Variants of a nanobody against an SCP2 domain-containing protein

The target is an SCP2 domain-containing protein: MSEMTSIEISAEVRDRLNHLRVHPRETYSDLLSRLASRVQTEQPSWRVPLIYVRIQGTIRELERPIEISIEMDGEEYILYNHEYRLLAAAPDLSQGLKDIVDEFEENWDDFVLQDESTLLAGALELKEKLLSLLPGEA

The starting nanobody, numbered sequentially like the target, is: QLQLVESGGGLVQAGGSLRLSCTASGSVLVMGWFRQGPGKEREFVAYISNLYGNTYYADSVKGRFTISRDNAKNTLYLQMNSLKSEDTAVYYCAAITTPEPYIFNVWGKGTRVTVSS

Modelled complex:
């Protein structure tokens, strides 16, 4: 029989733990045991350099790579880079990278090819970041 | 069939230097080095590209490693200086032969580097 103890946690922490419950009757002890086990078995994330992208149908080599973070979520790869607003989920890495390149092309169309007068400040920042990767396109 | 053949691995004391070579049997767009230490995931080290001639380094090796290429010999080099025990790994030469599917798609068999303290 396991010895039971108590711990003191903030209301913010309690609320976050409640969000992670999978069943209303799961005790905090069961929840914390499940989370601890998940942390012990969680696979590490890794990064790959994305070197080529597509803009307006044409493949271009970036002046510097975009570091794409990769995590597993069940049987899918989750690929992302927050700086350039890139996110994809796919059953294999090759498809995921194709989806990332598709999203890069869409971001180019939506932010770089638009007149600056039609863009909000956050979109202008993204436009400038994208142009920095392909200086000859400015 | 494109082939990548690494050489130059070996045993070296911490603080020492080693130069790796990788010869490609055909045309490539990008060549680079990855490494895999004991019990670790394969990690990126450095690459050099043909179009812009750009070099790029992982933070863990920046300032200590230098990547270069001899186009006439179709050979990639990695000069490793100030070696540390954490640089112990199998080093893989890798190449991108086509921009799709946008990954390093050809790999060498690797050359072992051991850095002793």
């Amino acid at each position: 029989m396991s010895e039971m103890t108590s711990i003191e946690i903030s209301a913010e922490v309690r609320d976050r733990l409640n969000h992670l419950r999978v069943h209303p009757r799961e005790t905090y002890s069961d929840l914390l045991s499940r989370l601890a086990s998940r942390v012990q078995t969680e696979q590490p994330s890794w990064r790959v350099p994305l070197i080529y992208v597509r803009i307006q149908g044409t493949i271009r080599e970036l002046e510097r790579p975009i570091e794409i973070s990769i995590e597993m979520d069940g049987e899918e790869y989750i690929l992302y880079n927050h700086e350039y607003r890139l996110l994809a989920a796919a059953p294999d890495l090759s498809q995921g990278l194709k989806d990332i390149v598709d999203e890069f092309e869409e971001n180019w169309d939506d932010f770089v090819l638009q007149d600056e007068s039609t863009l909000l400040a956050g979109a202008l920042e993204l436009k400038e970041k994208l142009l920095s990767l392909l200086p000859g396109e400015a | 069939q494109l082939q990548l053949v690494e050489s130059g691995g070996g045993l070296v004391q911490a603080g020492g230097s080693l130069r790796l070579s990788c010869t490609a049997s055909g045309s490539v767009l990008v060549m680079g080095w990855f490494r895999q230490g004991p019990g670790k995931e394969r990690e990126f080290v450095a690459y050099i590209s043909n179009l812009y001639g750009n070099t790029y380094y992982a933070d863990s090796v920046k300032g200590r490693f230098t990547i270069s290429r001899d186009n006439a010999k179709n050979t990639l080099y990695l000069q490793m200086n100030s070696l540390k025990s954490e640089d112990t790994a199998v080093y893989y030469c890798a190449a991108i032969t086509t921009p799709e599917p946008y990954i390093f798609n050809v790999w060498g068999k690797g050359t072992r580097v051991t850095v002793s303290s």

Every structure and binding outcome described here is computed rather than measured.

Trial 1 combines P99F and F104L in the binder's CDR3 loop and comes out behind the starting sequence in the prediction. Binder P99 originally rests against target Y52 and I59, and binder F104 against target P49 and I51. The variant cannot be placed reliably on the target, and neither mutation can be blamed alone. The start remains the parent sequence, the best design so far and the basis of the next trial.

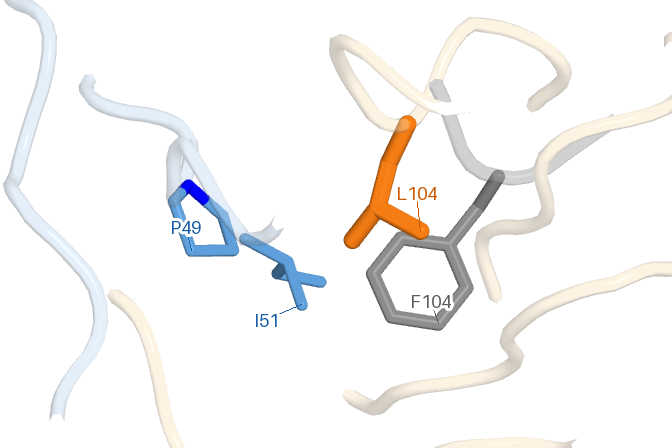
F104L is shown near target P49 and I51, with the old side chain gray, the new one orange and target residues blue. Each close-up shows one of several predicted models, with close polar atoms joined by dashes; some don't hold up in repeat predictions, and the text doesn't count them.

Trial 2, L51T in CDR2, is predicted to improve binding greatly. Leucine only leans against target E61, whereas threonine adds hydrogen bonds to it through both backbone and side chain. A small hydroxyl-bearing residue plausibly suits a glutamate better than a hydrocarbon does. Binder N50 also gains a backbone hydrogen bond to E61, while binder F34 and Y52 reach target P49 and E63, respectively. L51T enters the parent sequence.

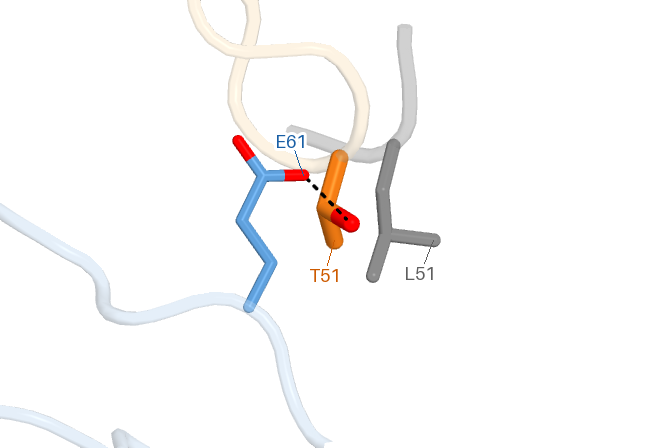
Binder L51T is shown beside target E61.

Trial 3 pairs L29V in CDR1 with Y56E at the edge of CDR2, and falls far behind in the prediction. Binder L29 only grazes target Y52, but binder Y56 lies against target R64 and P65 and hydrogen-bonds to the E63 backbone. Replacing that ring with a charge near acidic E63 seems the likelier cause, although the variant yields no dependable model.

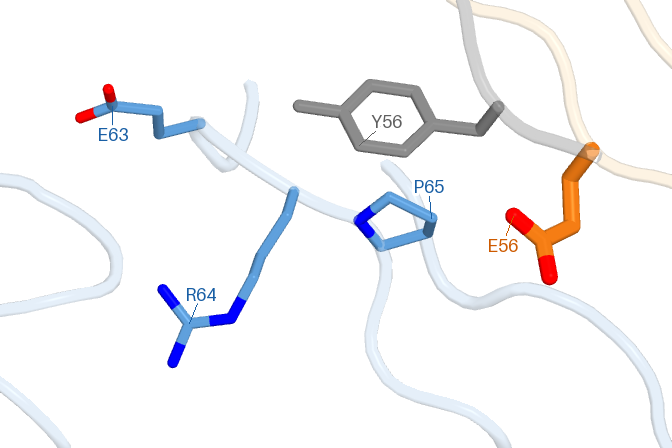
Binder Y56E is shown with target E63, R64 and P65.

Trial 4, F104W, is predicted to impair binding. Phenylalanine touches target I51; tryptophan keeps this contact, adds one with target P49 and hydrogen-bonds to its backbone. Elsewhere, however, binder Y52 loses its hydrogen bond to the target E61 backbone. The larger ring may gain locally at the expense of the wider fit, and F104 stays.

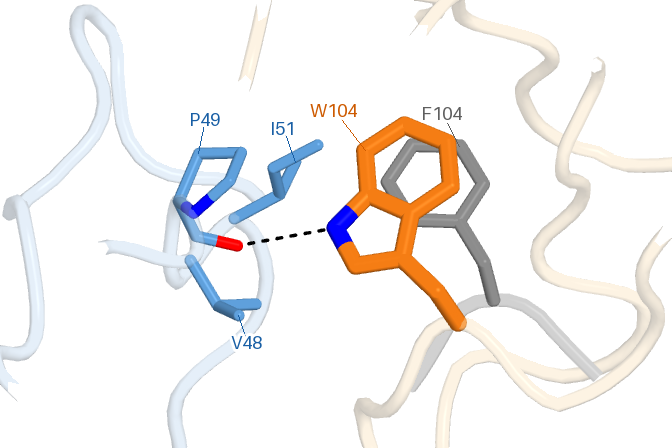
Binder F104W is shown with target V48, P49 and I51.

With N54K and Y102M, trial 5 comes out behind in the prediction. Binder N54 hydrogen-bonds to target E63, and lysine forms a salt bridge there. Methionine retains binder Y102's contacts with target Y52 and I59, but loses target V101 and the hydrogen bond to target R54. The nanobody shifts, and its N50 and T51 lose their backbone hydrogen bonds to target E61. The new charge pair apparently cannot offset these losses.

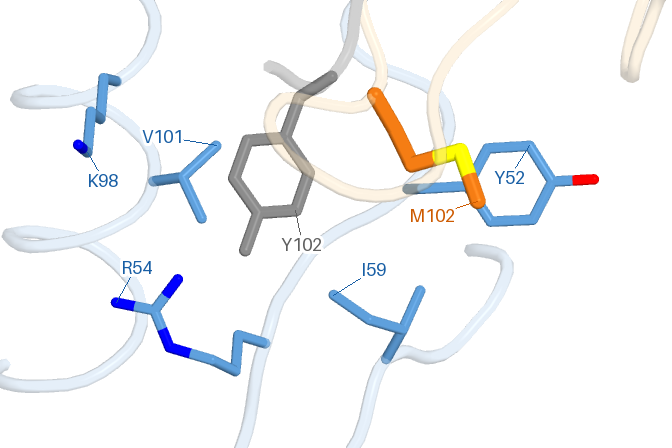
Binder Y102M is shown among target Y52, R54, I59 and V101.

Trial 6 introduces Y56I and E100R, which are predicted to impair binding severely. In the parent sequence, binder E100 only brushes target R54 and I59. No reliable complex emerges, so explanations are tentative: arginine may repel R54, and isoleucine cannot reproduce binder Y56's side-chain hydrogen bond to the target E63 backbone.

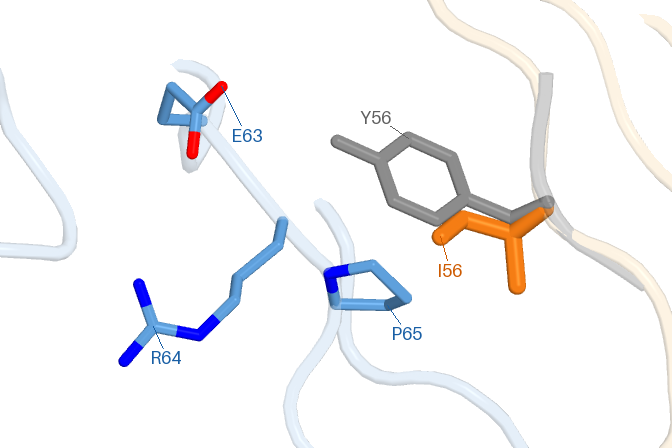
Binder Y56I is overlaid on the parent sequence's pose beside target E63, R64 and P65.

In trial 7, S49F and I103L leave the design far behind in the prediction. Binder S49, in CDR2, hydrogen-bonds to target E61, and binder I103, in CDR3, meets L97 on a target helix. The variant's placement is uncertain. Phenylalanine removes a hydroxyl and adds much bulk, making it more suspect than the conservative leucine.

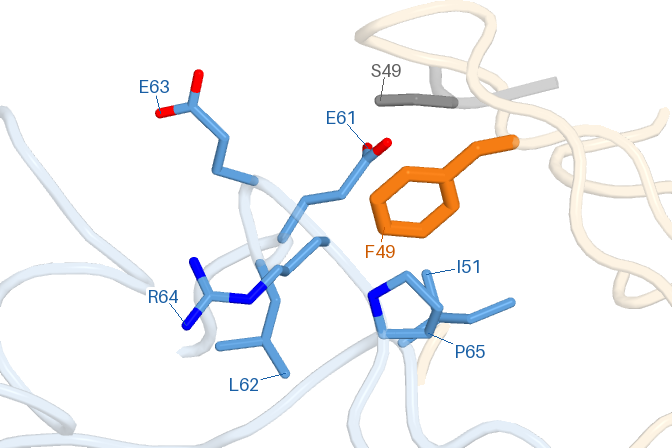
Binder S49F is shown with target I51 and E61 through P65.

Trial 8, L29F with I103M, comes out about level in the prediction. Phenylalanine makes fuller contact with target Y52, and methionine reaches target S94 as well as L97. Binder P101 also meets S94, but binder Y102 loses target I59. Extra contact need not bring a net gain, and the parent sequence is unchanged.

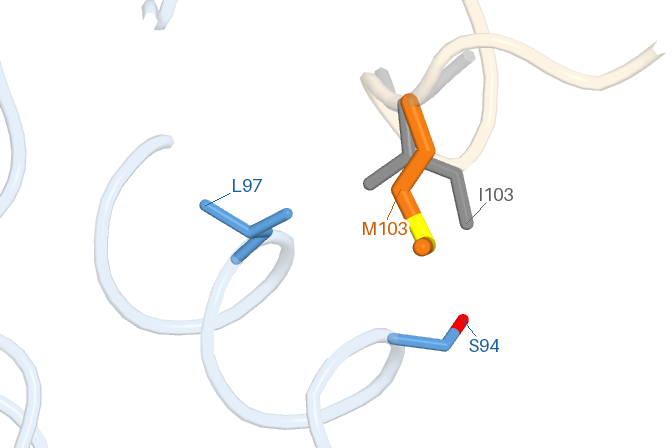
Binder I103M is shown with target S94 and L97.

Trial 9 combines S49D and Y52N and is predicted to impair binding greatly. Binder Y52 normally spreads across target E61, L62, E63 and P135 and hydrogen-bonds to the E61 backbone. Asparagine probably cannot cover that surface, while aspartate at binder position 49 could repel serine's former partner, E61. Without a trustworthy model of the variant, both ideas remain inferences.

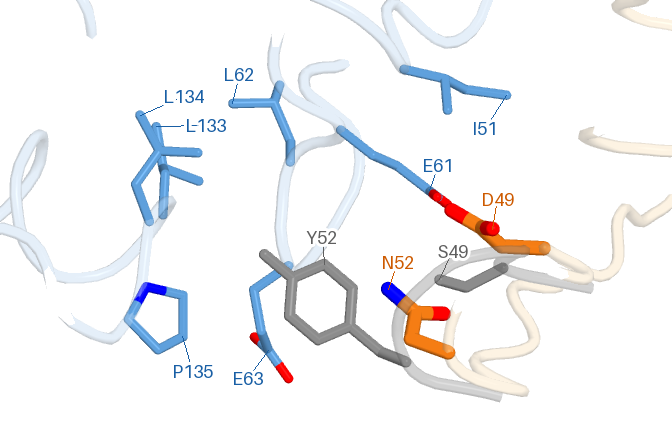
Binder Y52N and S49D are overlaid on the parent sequence's pose near target E61, L62, E63 and P135.

Trial 10, T55P in CDR2 with P101W in CDR3, comes out ahead in the prediction. Binder position 55 has no consistent target contact before or after, and tryptophan has none where proline skimmed target S94 and L97. The gain appears next door: binder Y102 forms backbone-to-backbone hydrogen bonds with target I51 and Y52 and touches V53. One or both mutations may favor a loop shape that pairs with this target strand. Both join the parent sequence.

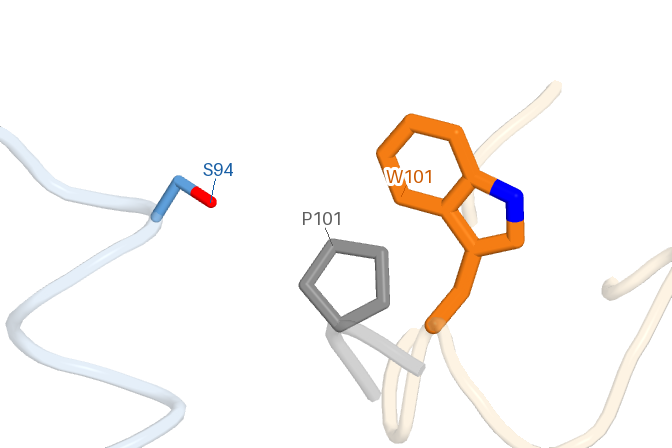
Binder P101W is shown near target S94.

Trial 11 makes P99Y and Y102V, a pair predicted to impair binding. Tyrosine at binder position 99 adds target I59 to proline's contact with target Y52. Valine at 102, however, keeps only target V101, giving up the backbone pairing, the hydrogen bond to target R54 and the contacts with target Y52, V53 and I59. As with methionine earlier, the losses suggest that tyrosine's ring and hydroxyl are both useful here.

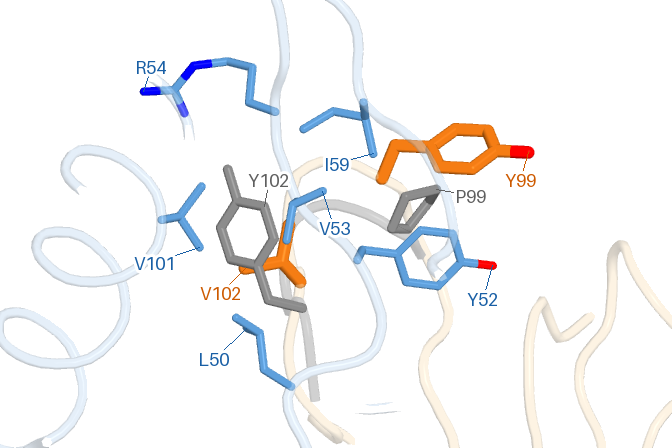
Binder Y102V and P99Y are shown with target Y52, V53, R54, I59 and V101.

T51L and I96V put trial 12 behind in the prediction. Leucine preserves the backbone hydrogen bond to target E61 but lacks threonine's side-chain bond. Valine, in CDR3, touches target I51 and Y52 just as isoleucine does. Given trial 2, the missing hydroxyl is the likelier cause, though valine may contribute.

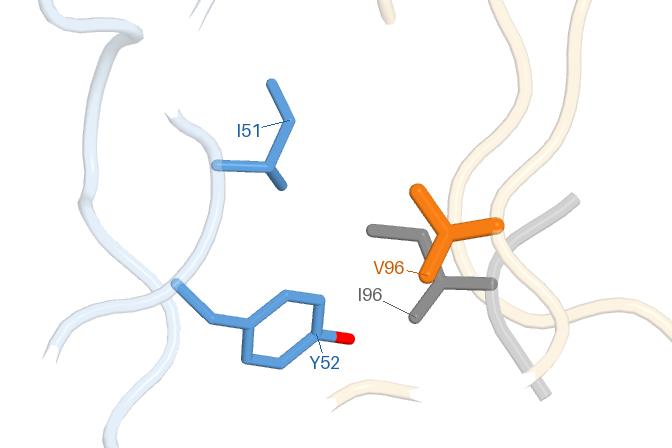
Binder I96V is shown with target I51 and Y52.

Trial 13, S49Y with N54H, is predicted to impair binding sharply. Tyrosine presses against target E61 without serine's hydrogen bond, while histidine, like asparagine in this comparison, hardly reaches target E63. Binder F44 also loses target P49. The result again suggests that binder position 49 has little room for a ring.

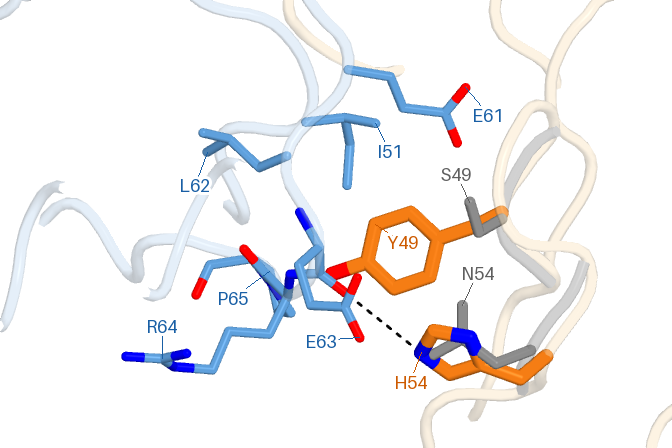
Binder S49Y and N54H are shown with target I51 and E61 through P65.

Trial 14 brings together Y47M, at the base of CDR2, and I96L, and comes out ahead in the prediction. Both keep the same partners: target I51 and P65 for binder position 47, and target I51 and Y52 for position 96. Binder V30 gains target I51, while binder F44 loses target P49. These contacts do not explain the improvement, though the new side chains may fit the nonpolar surface more closely. Both mutations are carried forward.

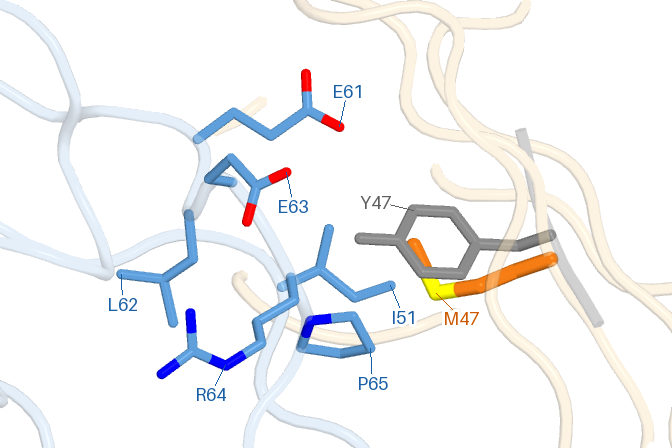
Binder Y47M is shown with target I51 and E61 through P65.

Trial 15, S49N with L96W, lands far behind in the prediction. Asparagine keeps the hydrogen bond to target E61 and adds others to the target L62 and E63 backbone, and tryptophan retains leucine's contacts with target I51 and Y52. Yet binder Y52 loses its hydrogen bond to the E61 backbone, and binder P99 leaves target Y52. Either larger side chain may be displacing its neighbors, and neither is kept.

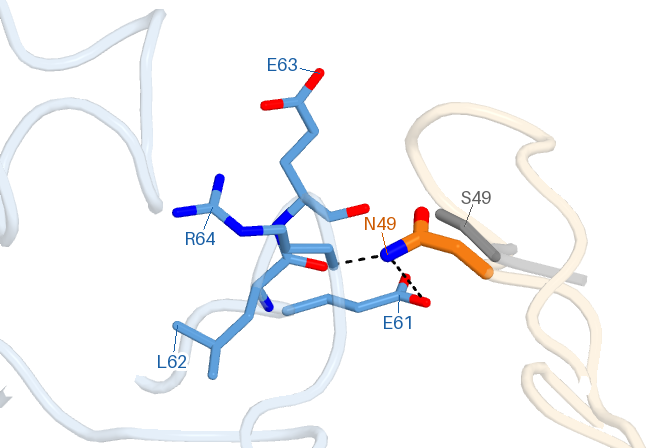
Binder S49N is shown with target E61, L62, E63 and R64.

The best design, from trial 14, carries Y47M, L51T, T55P, I96L and P101W, and comes out far ahead of the start, with a confidently predicted interface: QLQLVESGGGLVQAGGSLRLSCTASGSVLVMGWFRQGPGKEREFVAMISNTYGNPYYADSVKGRFTISRDNAKNTLYLQMNSLKSEDTAVYYCAALTTPEWYIFNVWGKGTRVTVSS

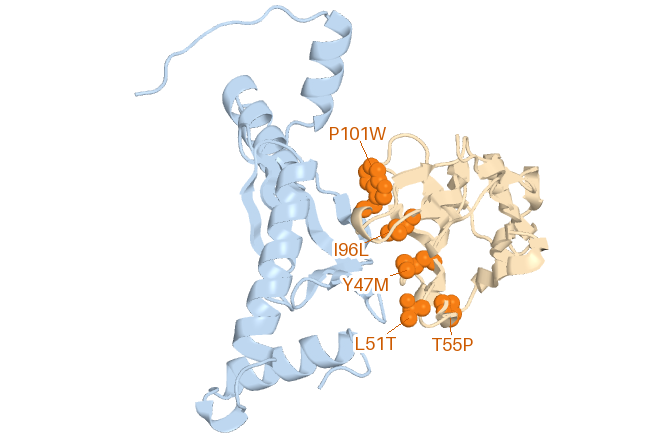
The final complex is shown with the target pale blue, the binder pale orange and side chains that differ from the start as orange spheres.

The predictions favor a binder that engages two stretches of this target. Along target E61 to P65, they favor small hydroxyl side chains at binder S49 and T51, supported by hydrogen bonds from N50 and N54 and the broad rings of binder Y52 and Y56. Along target P49 to R54, they favor tyrosine at binder position 102, pairing with the strand and hydrogen-bonding to R54. Nonpolar binder residues V30, F34, M47, L96, P99, I103 and F104 cover the surrounding surface, and binder P55 and W101, tested only together, appear to help indirectly.

The predictions disfavor leucine at binder position 51 and tryptophan at 104. On the less direct evidence of paired mutations, they also disfavor larger or acidic side chains at 49, tryptophan at 96, and replacing the binder's tyrosines at 52, 56 and 102.